Engineer: How does an antibody hold a site made largely of prolines, small nonpolar side chains and exposed backbone, with a few charges alongside? That is the problem posed by this biotin/lipoyl-binding protein from a Bacillota bacterium.

The target sequence is: MTLYKVTIEDRVYEVKVEEIETKGAVKTEAVTKETPKTSATQTETVDGTPVPAPLAGTVLSVKVKVGDKVSAGDVLLSLEALKLENEIVSPVAGTVAQIVSTGESVAANQVIAIIN

The starting Fv is: VH: EVQLQESGPSLVKPSQTLSLTCSVTGDSITNGLWSWIRKFPGNKLEYMGYIYYSGKTYYHPSLKSRISITRDTSKNQYYLQLNSVTTEDTATYYCARNNLDYWGQGTSVTVSS VL: DIVLTQSPATLSVTPGDSVSLSCRASQSVNDKLHWYQQKSHESPRLLIKYATTLESGIPSRFSGSGSGTDFTLSINSVETEDFGMYFCQQKDDLPPTFGGGTKLEIK

Co-folded model of the target and the binder:
């Protein structure tokens, strides 16, 4: 179990990353509801780069899987927002550590992927 | 169809600031990753930096002290500023999208007194 | 910075010949090596991504191979529209870097 410090547009979040045994979907719908869980030890080193949703929308398709290697500018998923399809690309090279599921509704600035 | 077009001066004097505009059509700069690349005389390409849709920027370390990449989402344009230019900054400047799948036509900039 | 060395610098061929262009990296870039074509008075055009994957719309006579430090772009039966510059690029490490290019010209 690893605690991550995730920064989105000047906001810092501490998130607990766990594998969900219902493979095929990454459940992140409660991300905005979770309060940080912090033990007396502070945050572990933040290793991943968060990918924020550019606006609220619905995930139309996910083009990568957890464990895939990507480069900056590679497409991770597509998001329907304002009746338009938006391809969401990675800001950095790395390995996909976490990504939302097809069909999931996301809010603006919600972390929708983490690239280690 | 995604199209990028560079614009700006073709001649800049040494010690001045080079300012270029990339106008984007067919896609929104509120998504994606938007780059500047330059090609020197002699065909040497240099990746200069990007602005990501979150506003996050990356700059080539050799340029970090004098480069700035900004944007205006209402105009769907992003910009390159390169301060304190010298004749070694003479190049063709390109803007490009994401994994460099679309490039602008390029704009030639000469730095000369 | 990762240095990409392209060879030969110039390759003179007759249409119909098959050719191979080399790109060597100063350290492993895994499969994060991409190939671009630039004809006179045009912007670069992505040909091959991730060493071996052909970009949509690129003719099948182009192919890429290699991984790690040694990469090859192959053109099977060169056509007259293929003459121009070819660049490799790595995106495994920052800053992304380009090779010096190979000029493919008519013999």
């Amino acid at each position: 179990m690893t605690l991550y410090k995730v920064t989105i547009e000047d906001r810092v979040y501490e998130v607990k990353v766990e594998e969900i045994e219902t493979k095929g979907a990454v459940k992140t719908e409660a991300v905005t509801k979770e309060t940080p869980k912090t033990s007396a030890t502070q945050t572990e080193t933040v290793d991943g780069t968060p990918v924020p949703a550019p606006l609220a929308g619905t995930v139309l398709s996910v083009k990568v899987k957890v464990g895939d290697k990507v480069s900056a500018g590679d497409v991770l998923l597509s998001l329907e927002a304002l009746k338009l399809e938006n391809e969401i690309v990675s800001p950095v090279a790395g390995t996909v550590a976490q990504i939302v599921s097809t069909g999931e509704s996301v809010a603006a600035n919600q972390v929708i992927a983490i690239i280690n | 169809e995604v199209q990028l077009q560079e614009s700006g001066p073709s001649l800049v004097k040494p010690s001045q600031t080079l300012s270029l505009t990339c106008s984007v059509t067919g896609d929104s700069i509120t998504n994606g990753l938007w780059s500047w690349i330059r090609k020197f005389p002699g065909n040497k390409l240099e990746y200069m930096g990007y602005i990501y849709y979150s506003g996050k920027t990356y700059y080539h370390p050799s340029l970090k002290s004098r480069i700035s990449i900004t944007r205006d989402t209402s105009k769907n344009q992003y910009y390159l500023q390169l301060n304190s230019v010298t004749t070694e900054d003479t190049a063709t400047y390109y803007c490009a999208r994401n994994n460099l799948d679309y490039w602008g036509q390029g704009t030639s900039v000469t730095v000369s007194s | 910075d990762i240095v990409l060395t392209q060879s030969p610098a110039t390759l003179s061929v007759t249409p119909g010949d098959s050719v191979s262009l080399s790109c060597r990296a100063s350290q492993s870039v895994n499969d994060k090596l991409h190939w671009y074509q630039q004809k006179s008075h045009e912007s670069p055009r992505l040909l091959i991504k991730y060493a071996t994957t052909l970009e949509s719309g690129i003719p099948s006579r182009f192919s890429g191979s290699g991984s790690g430090t040694d990469f090859t772009l192959s053109i099977n039966s060169v056509e007259t529209e293929d003459f121009g510059m070819y660049f490799c690029q790595q995106k495994d490490d920052l800053p992304p870097t380009f090779g010096g290019g190979t000029k493919l010209e008519i013999k």

Analyst: The structures and binding effects here, however plausible, are computed and not measured. Numbering runs sequentially along each chain, with H: and L: marking the binder's heavy and light chains. Each variant is compared with the template, the best design so far.

Engineer: Does H:L33V strengthen binding to the target?

Analyst: No, predicted binding gets much weaker. H:Leu33, in CDR-H1, rests against target Ala72 and Pro91, and with valine no reliable pose emerges. Valine is shorter and branches next to the backbone, so it probably cannot fill the same space.

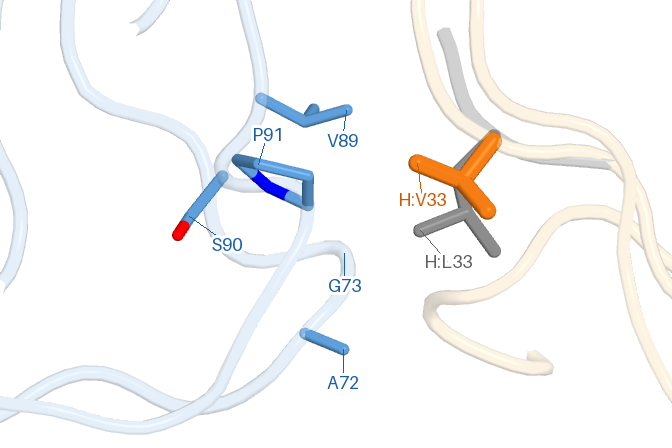
H:L33V laid onto the template's pose near target Ala72 and Pro91, with the old side chain gray, the new one orange and target residues blue. Dashes in these pictures mark polar contacts in a single prediction; the text goes by what most predictions agree on, which may be fewer bonds.

Engineer: Assume H:Y53F is introduced. Is binding predicted to drop?

Analyst: Yes, it is predicted to drop sharply. H:Tyr53, in CDR-H2, hydrogen-bonds to the backbone of target Pro52 and packs against Pro52, Pro54 and Ile88. Phenylalanine keeps the ring, yet the complex becomes uncertain. That points to the hydroxyl, since proline's backbone carbonyl needs a donor.

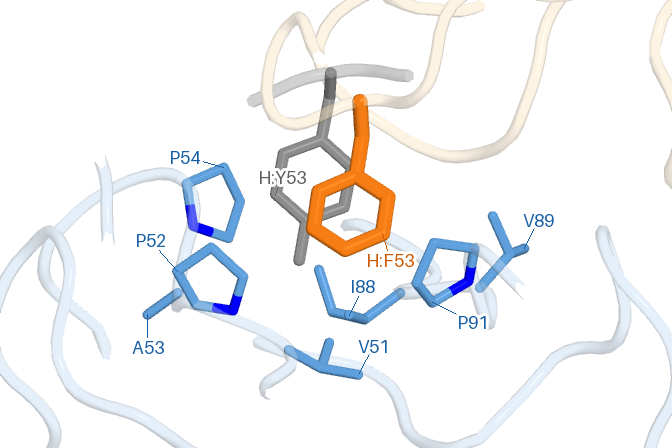
H:Y53F laid onto the template's pose beside target Pro52, Pro54 and Ile88.

Engineer: Would L:K91Y strengthen how the binder grips the target?

Analyst: No, it greatly weakens the predicted grip. L:Lys91, in CDR-L3, only grazes target Ser71, Ala72 and Ala93, but the tyrosine variant has no dependable pose. A rigid ring may not fit where a flexible chain does.

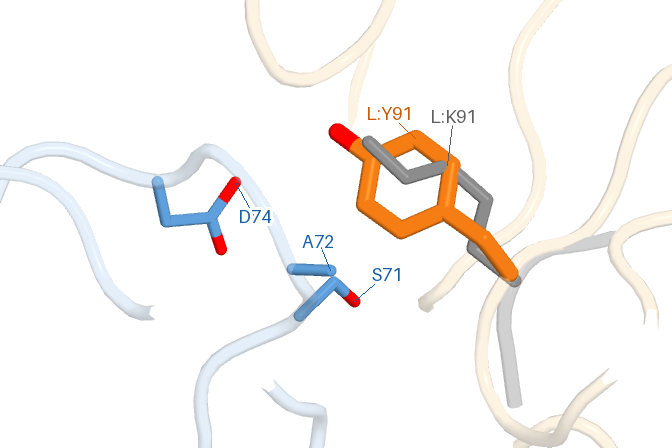
L:K91Y laid onto the template's pose near target Ser71, Ala72 and Asp74.

Engineer: Rate H:S54R: helps, hurts, or neutral?

Analyst: It is predicted to hurt badly. H:Ser54 just brushes target Pro52, and with arginine the binder finds no convincing placement. A long, charged side chain may crowd this part of CDR-H2, right beside H:Tyr53.

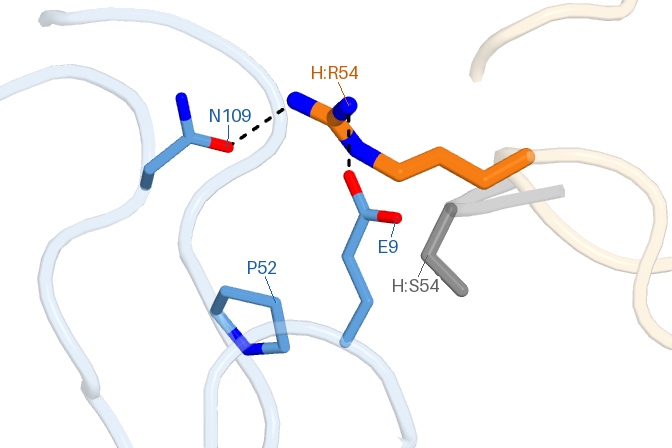
H:S54R with target Glu9, Pro52 and Asn109.

Engineer: How does the H:N31I variant fare against the template?

Analyst: It fares far better in the predictions. H:Asn31, in CDR-H1, packs against target Pro54, while isoleucine covers Pro54 and also reaches Asn86. A hydrocarbon side chain likely suits the nonpolar proline ring better than an amide does. This variant becomes the template.

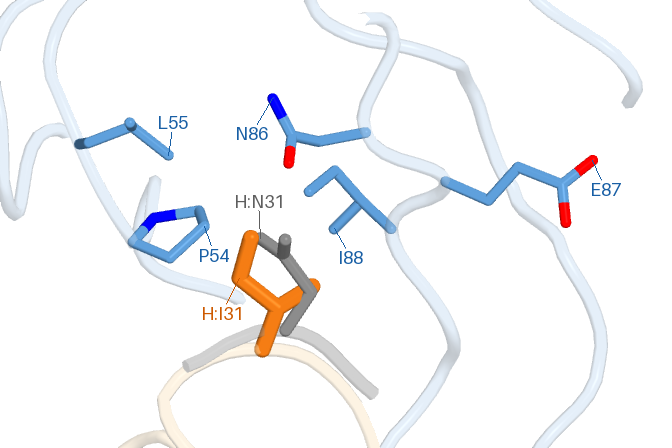
H:N31I with target Pro54, Asn86 and Ile88.

Engineer: What is the expected binding outcome of L:K91R?

Analyst: Probably much diminished binding. In this template, L:Lys91 packs against target Ser71 and hydrogen-bonds to it through its own backbone. Arginine keeps the bond but loses the packing, and neighboring L:Asp92 loses its salt bridge to target Lys69. Since the positive charge is retained, the trouble may be a bulkier end group, as with tyrosine.

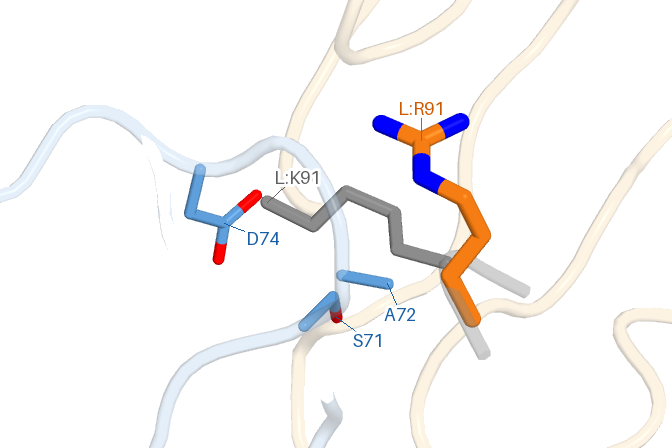
L:K91R with target Ser71, Ala72 and Asp74.

Engineer: Does H:N99W strengthen binding?

Analyst: No, predicted binding gets weaker. H:Asn99, in CDR-H3, lightly touches target Gly73 and Asp74. Tryptophan packs against Ala72 and Gly73 and hydrogen-bonds to the Ala72 backbone. Those added contacts do not explain the decline, though accommodating so large a ring may carry a cost.

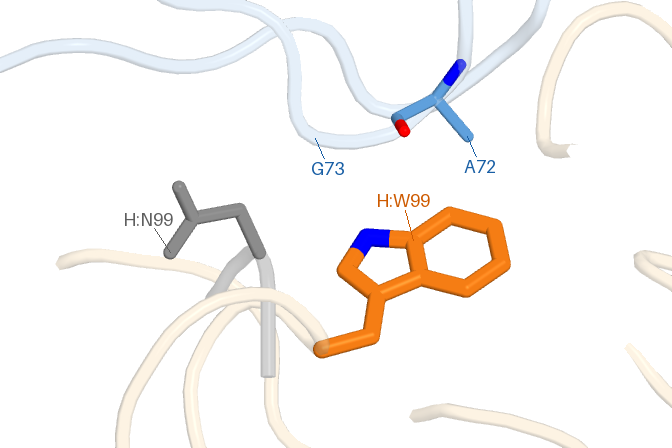
H:N99W near target Ala72 and Gly73, with the template laid onto the variant's pose.

Engineer: Assume H:Y53L is introduced. Is binding predicted to drop?

Analyst: Yes, steeply, and no trustworthy pose remains. Leucine is hydrophobic, but it cannot reproduce tyrosine's hydrogen bond to target Pro52 or its flat face against Pro54 and Ile88. As with phenylalanine, nonpolar bulk alone seems insufficient.

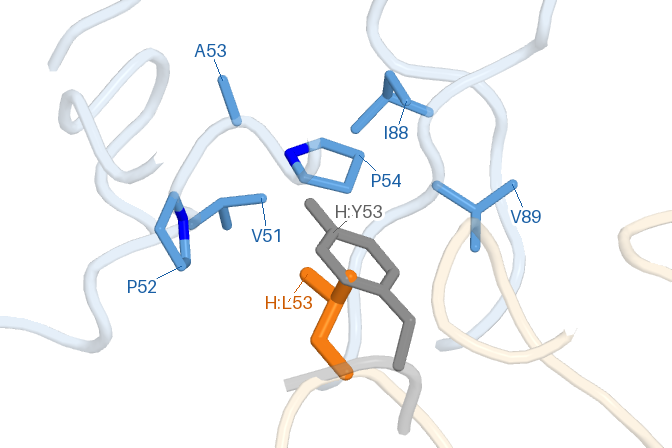
H:Y53L with target Pro52, Pro54 and Ile88.

Engineer: Would H:Y50I strengthen the grip?

Analyst: No, the modelled grip is far weaker. H:Tyr50, in CDR-H2, hydrogen-bonds to the backbone of target Pro91. Isoleucine has no side-chain donor and less reach, which may be why the variant's pose is unresolved.

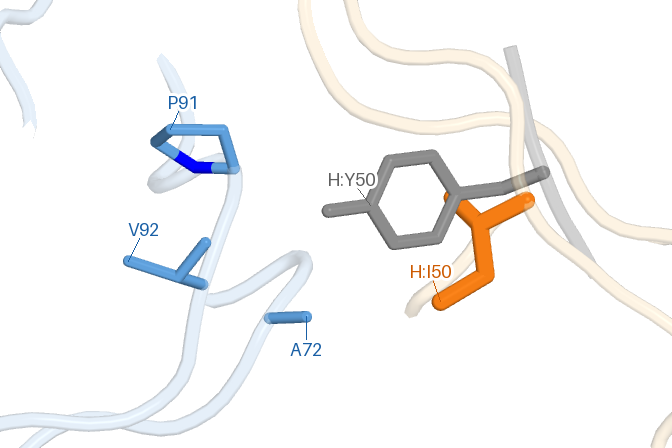
H:Y50I laid onto the template's pose near target Ala72, Pro91 and Val92.

Engineer: Rate L:N30S: helps, hurts, or neutral?

Analyst: Neutral, by prediction, so the template stays. L:Asn30, in CDR-L1, skims target Lys69, and serine makes no lasting contact. The salt bridge from L:Asp92 to Lys69 also disappears. It therefore looks dispensable, and its loss alone is unlikely to explain the L:K91R result.

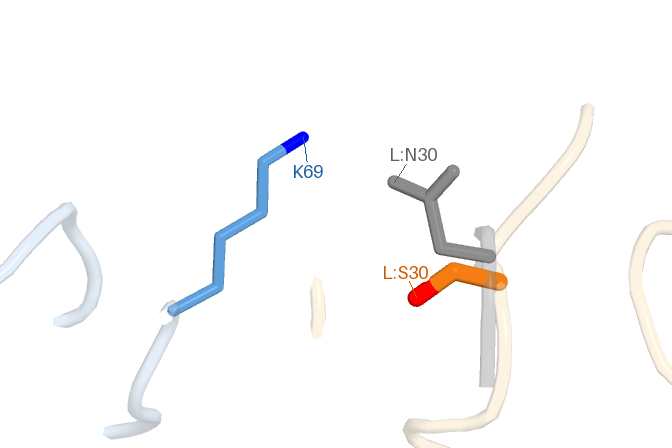
L:N30S with target Lys69.

Engineer: How does the H:T57A variant compare with the template?

Analyst: It is predicted to fare better. Neither threonine nor alanine at this CDR-H2 position holds a contact with the target, but H:Tyr50 gains packing against target Ala72. The effect seems indirect, perhaps a change in how the loop settles. The edit joins H:N31I in the template.

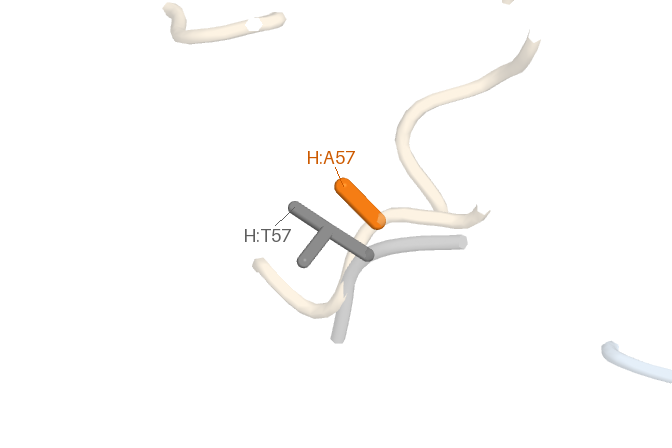
H:T57A, with no target residue close enough to be drawn.

Engineer: What is the expected binding outcome of L:L94T?

Analyst: Probably improved binding. This CDR-L3 position has no consistent target contact before or after, yet H:Tyr58 now packs against target Val92. A smaller side chain may give that tyrosine room to approach. This edit is also carried forward.

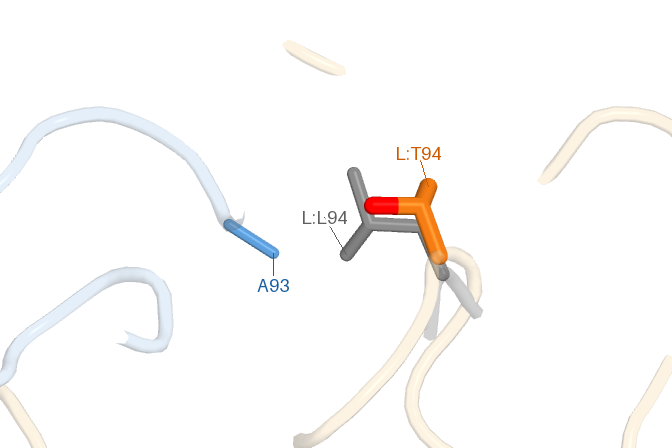
L:L94T with target Ala93.

Engineer: Does H:I31N strengthen binding in this template?

Analyst: No, predicted binding weakens. Isoleucine sits against target Pro54 and Asn86, whereas the restored asparagine hardly reaches either. The nonpolar side chain apparently still contributes with the other two edits in place.

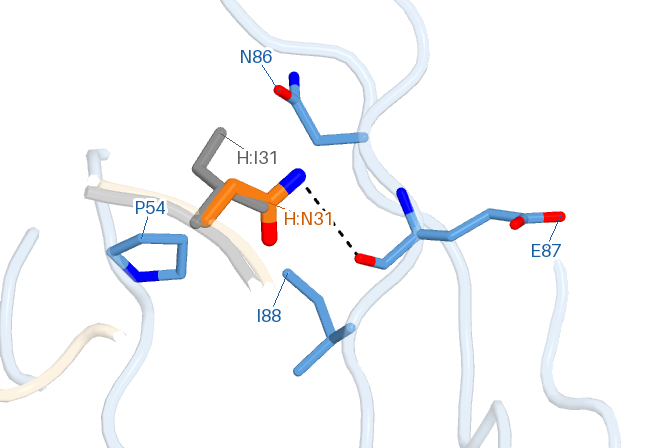
H:I31N with target Pro54, Asn86 and Ile88.

Engineer: Assume H:Y50N is introduced. Is binding predicted to drop?

Analyst: Yes, by a wide margin. H:Tyr50 now packs against target Ala72 and Pro91 as well as bonding to the Pro91 backbone. Asparagine keeps none of this, and the pose shifts. Taken with isoleucine, this suggests the position needs a donor held at tyrosine's length.

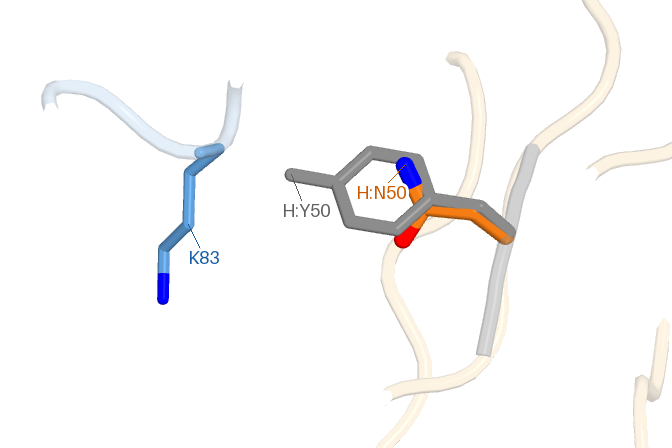
H:Y50N near target Lys83, with the template laid onto the variant's pose.

Engineer: Would H:Y53G strengthen the grip?

Analyst: No, it severely weakens the computed grip and leaves the pose in doubt. Glycine has no side chain to bond to target Pro52 or cover Pro54 and Ile88, and it may also loosen the loop.

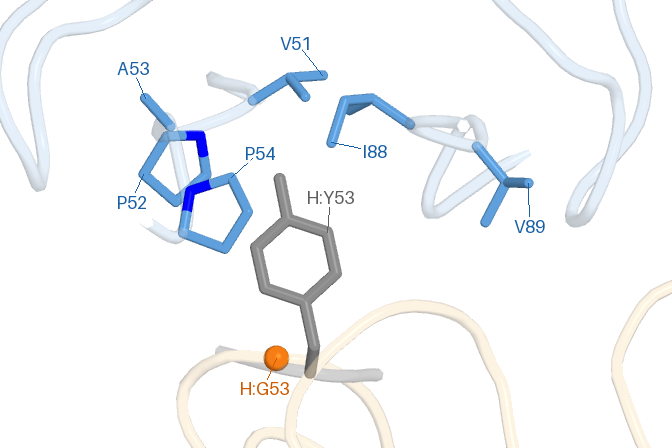
H:Y53G laid onto the template's pose near target Pro52, Pro54 and Ile88.

Engineer: Rate L:D92Y: helps, hurts, or neutral?

Analyst: The prediction is neutral, and the template is unchanged. L:Asp92, in CDR-L3, forms a salt bridge with target Lys69, which tyrosine replaces with a hydrogen bond. That lysine seems to accept an uncharged partner, consistent with L:N30S.

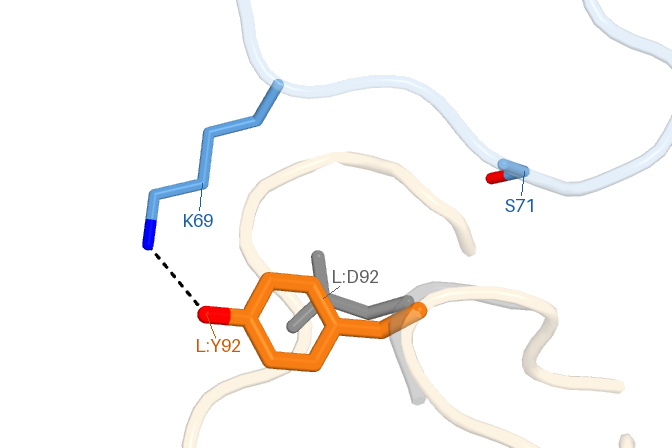
L:D92Y with target Lys69 and Ser71.

Engineer: How does the H:I31L variant fare against the template?

Analyst: About equally in the predictions, so isoleucine stays. Leucine keeps the packing on target Pro54 but loses Asn86. Elsewhere, H:Tyr58 gains packing on target Pro91 and L:Thr94 bonds to the Ala93 backbone, while H:Tyr50 loses its contact with Ala72. These changes may offset one another, and what the two side chains share is nonpolar cover for Pro54.

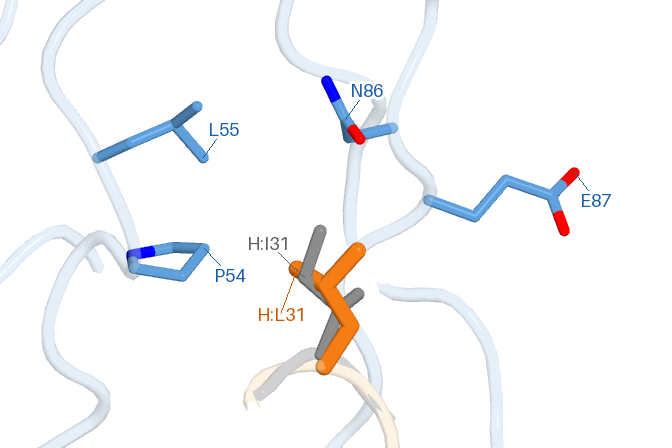
H:I31L with target Pro54, Leu55 and Asn86.

Engineer: What is the expected binding outcome of H:Y53P?

Analyst: Probably greatly diminished binding, with no credible pose. Proline cannot donate tyrosine's hydrogen bond to target Pro52, is likely too short to replace its packing on Pro54 and Ile88, and constrains the backbone.

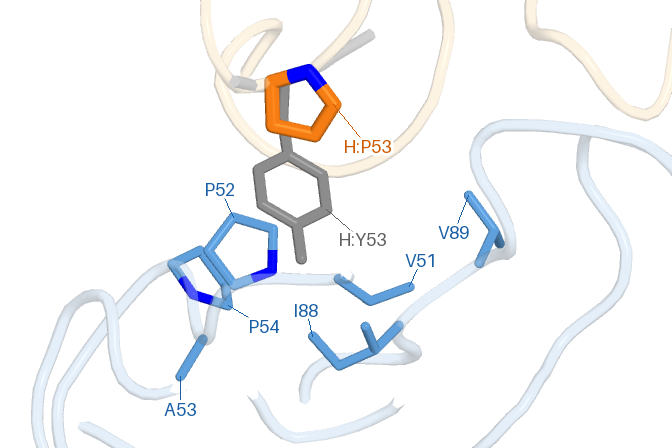
H:Y53P laid onto the template's pose near target Pro52, Pro54 and Ile88.

Engineer: Which design comes out best overall?

Analyst: H:N31I+H:T57A+L:L94T, which has a confidently modelled interface and is predicted to bind far better than the start.

Its sequence is: VH: EVQLQESGPSLVKPSQTLSLTCSVTGDSITIGLWSWIRKFPGNKLEYMGYIYYSGKAYYHPSLKSRISITRDTSKNQYYLQLNSVTTEDTATYYCARNNLDYWGQGTSVTVSS VL: DIVLTQSPATLSVTPGDSVSLSCRASQSVNDKLHWYQQKSHESPRLLIKYATTLESGIPSRFSGSGSGTDFTLSINSVETEDFGMYFCQQKDDTPPTFGGGTKLEIK

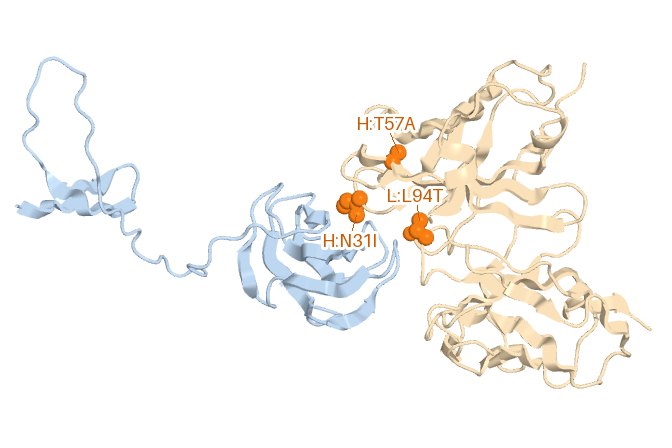
The whole final complex, with the target pale blue, the binder pale orange and the side chains that differ from the start as orange spheres.

Engineer: So what does this target want from a binder?

Analyst: The predictions favor tyrosines that bond to exposed backbone while covering nonpolar surface. H:Tyr53 bonds to target Pro52, H:Tyr50 to Pro91 and H:Tyr52 to Val89. Every replacement tried for the first two fares far worse, while H:Tyr52 is untested. Around them, the predictions favor isoleucine or leucine at H:31 against target Pro54, and leucine over valine at H:33 against Ala72. The smaller H:Ala57 and L:Thr94 appear to help indirectly.

On the light chain, the predictions favor keeping L:Lys91 beside target Ser71 and Ala72. L:Lys32 and L:Tyr50 engage target Asp74, though neither is varied, and L:30 and L:92 tolerate the changes tried near target Lys69. The things to avoid are losing the hydroxyl at H:50 or H:53, returning to asparagine at H:31, and adding bulk at H:54, H:99 or L:91, even where the existing contact looks slight.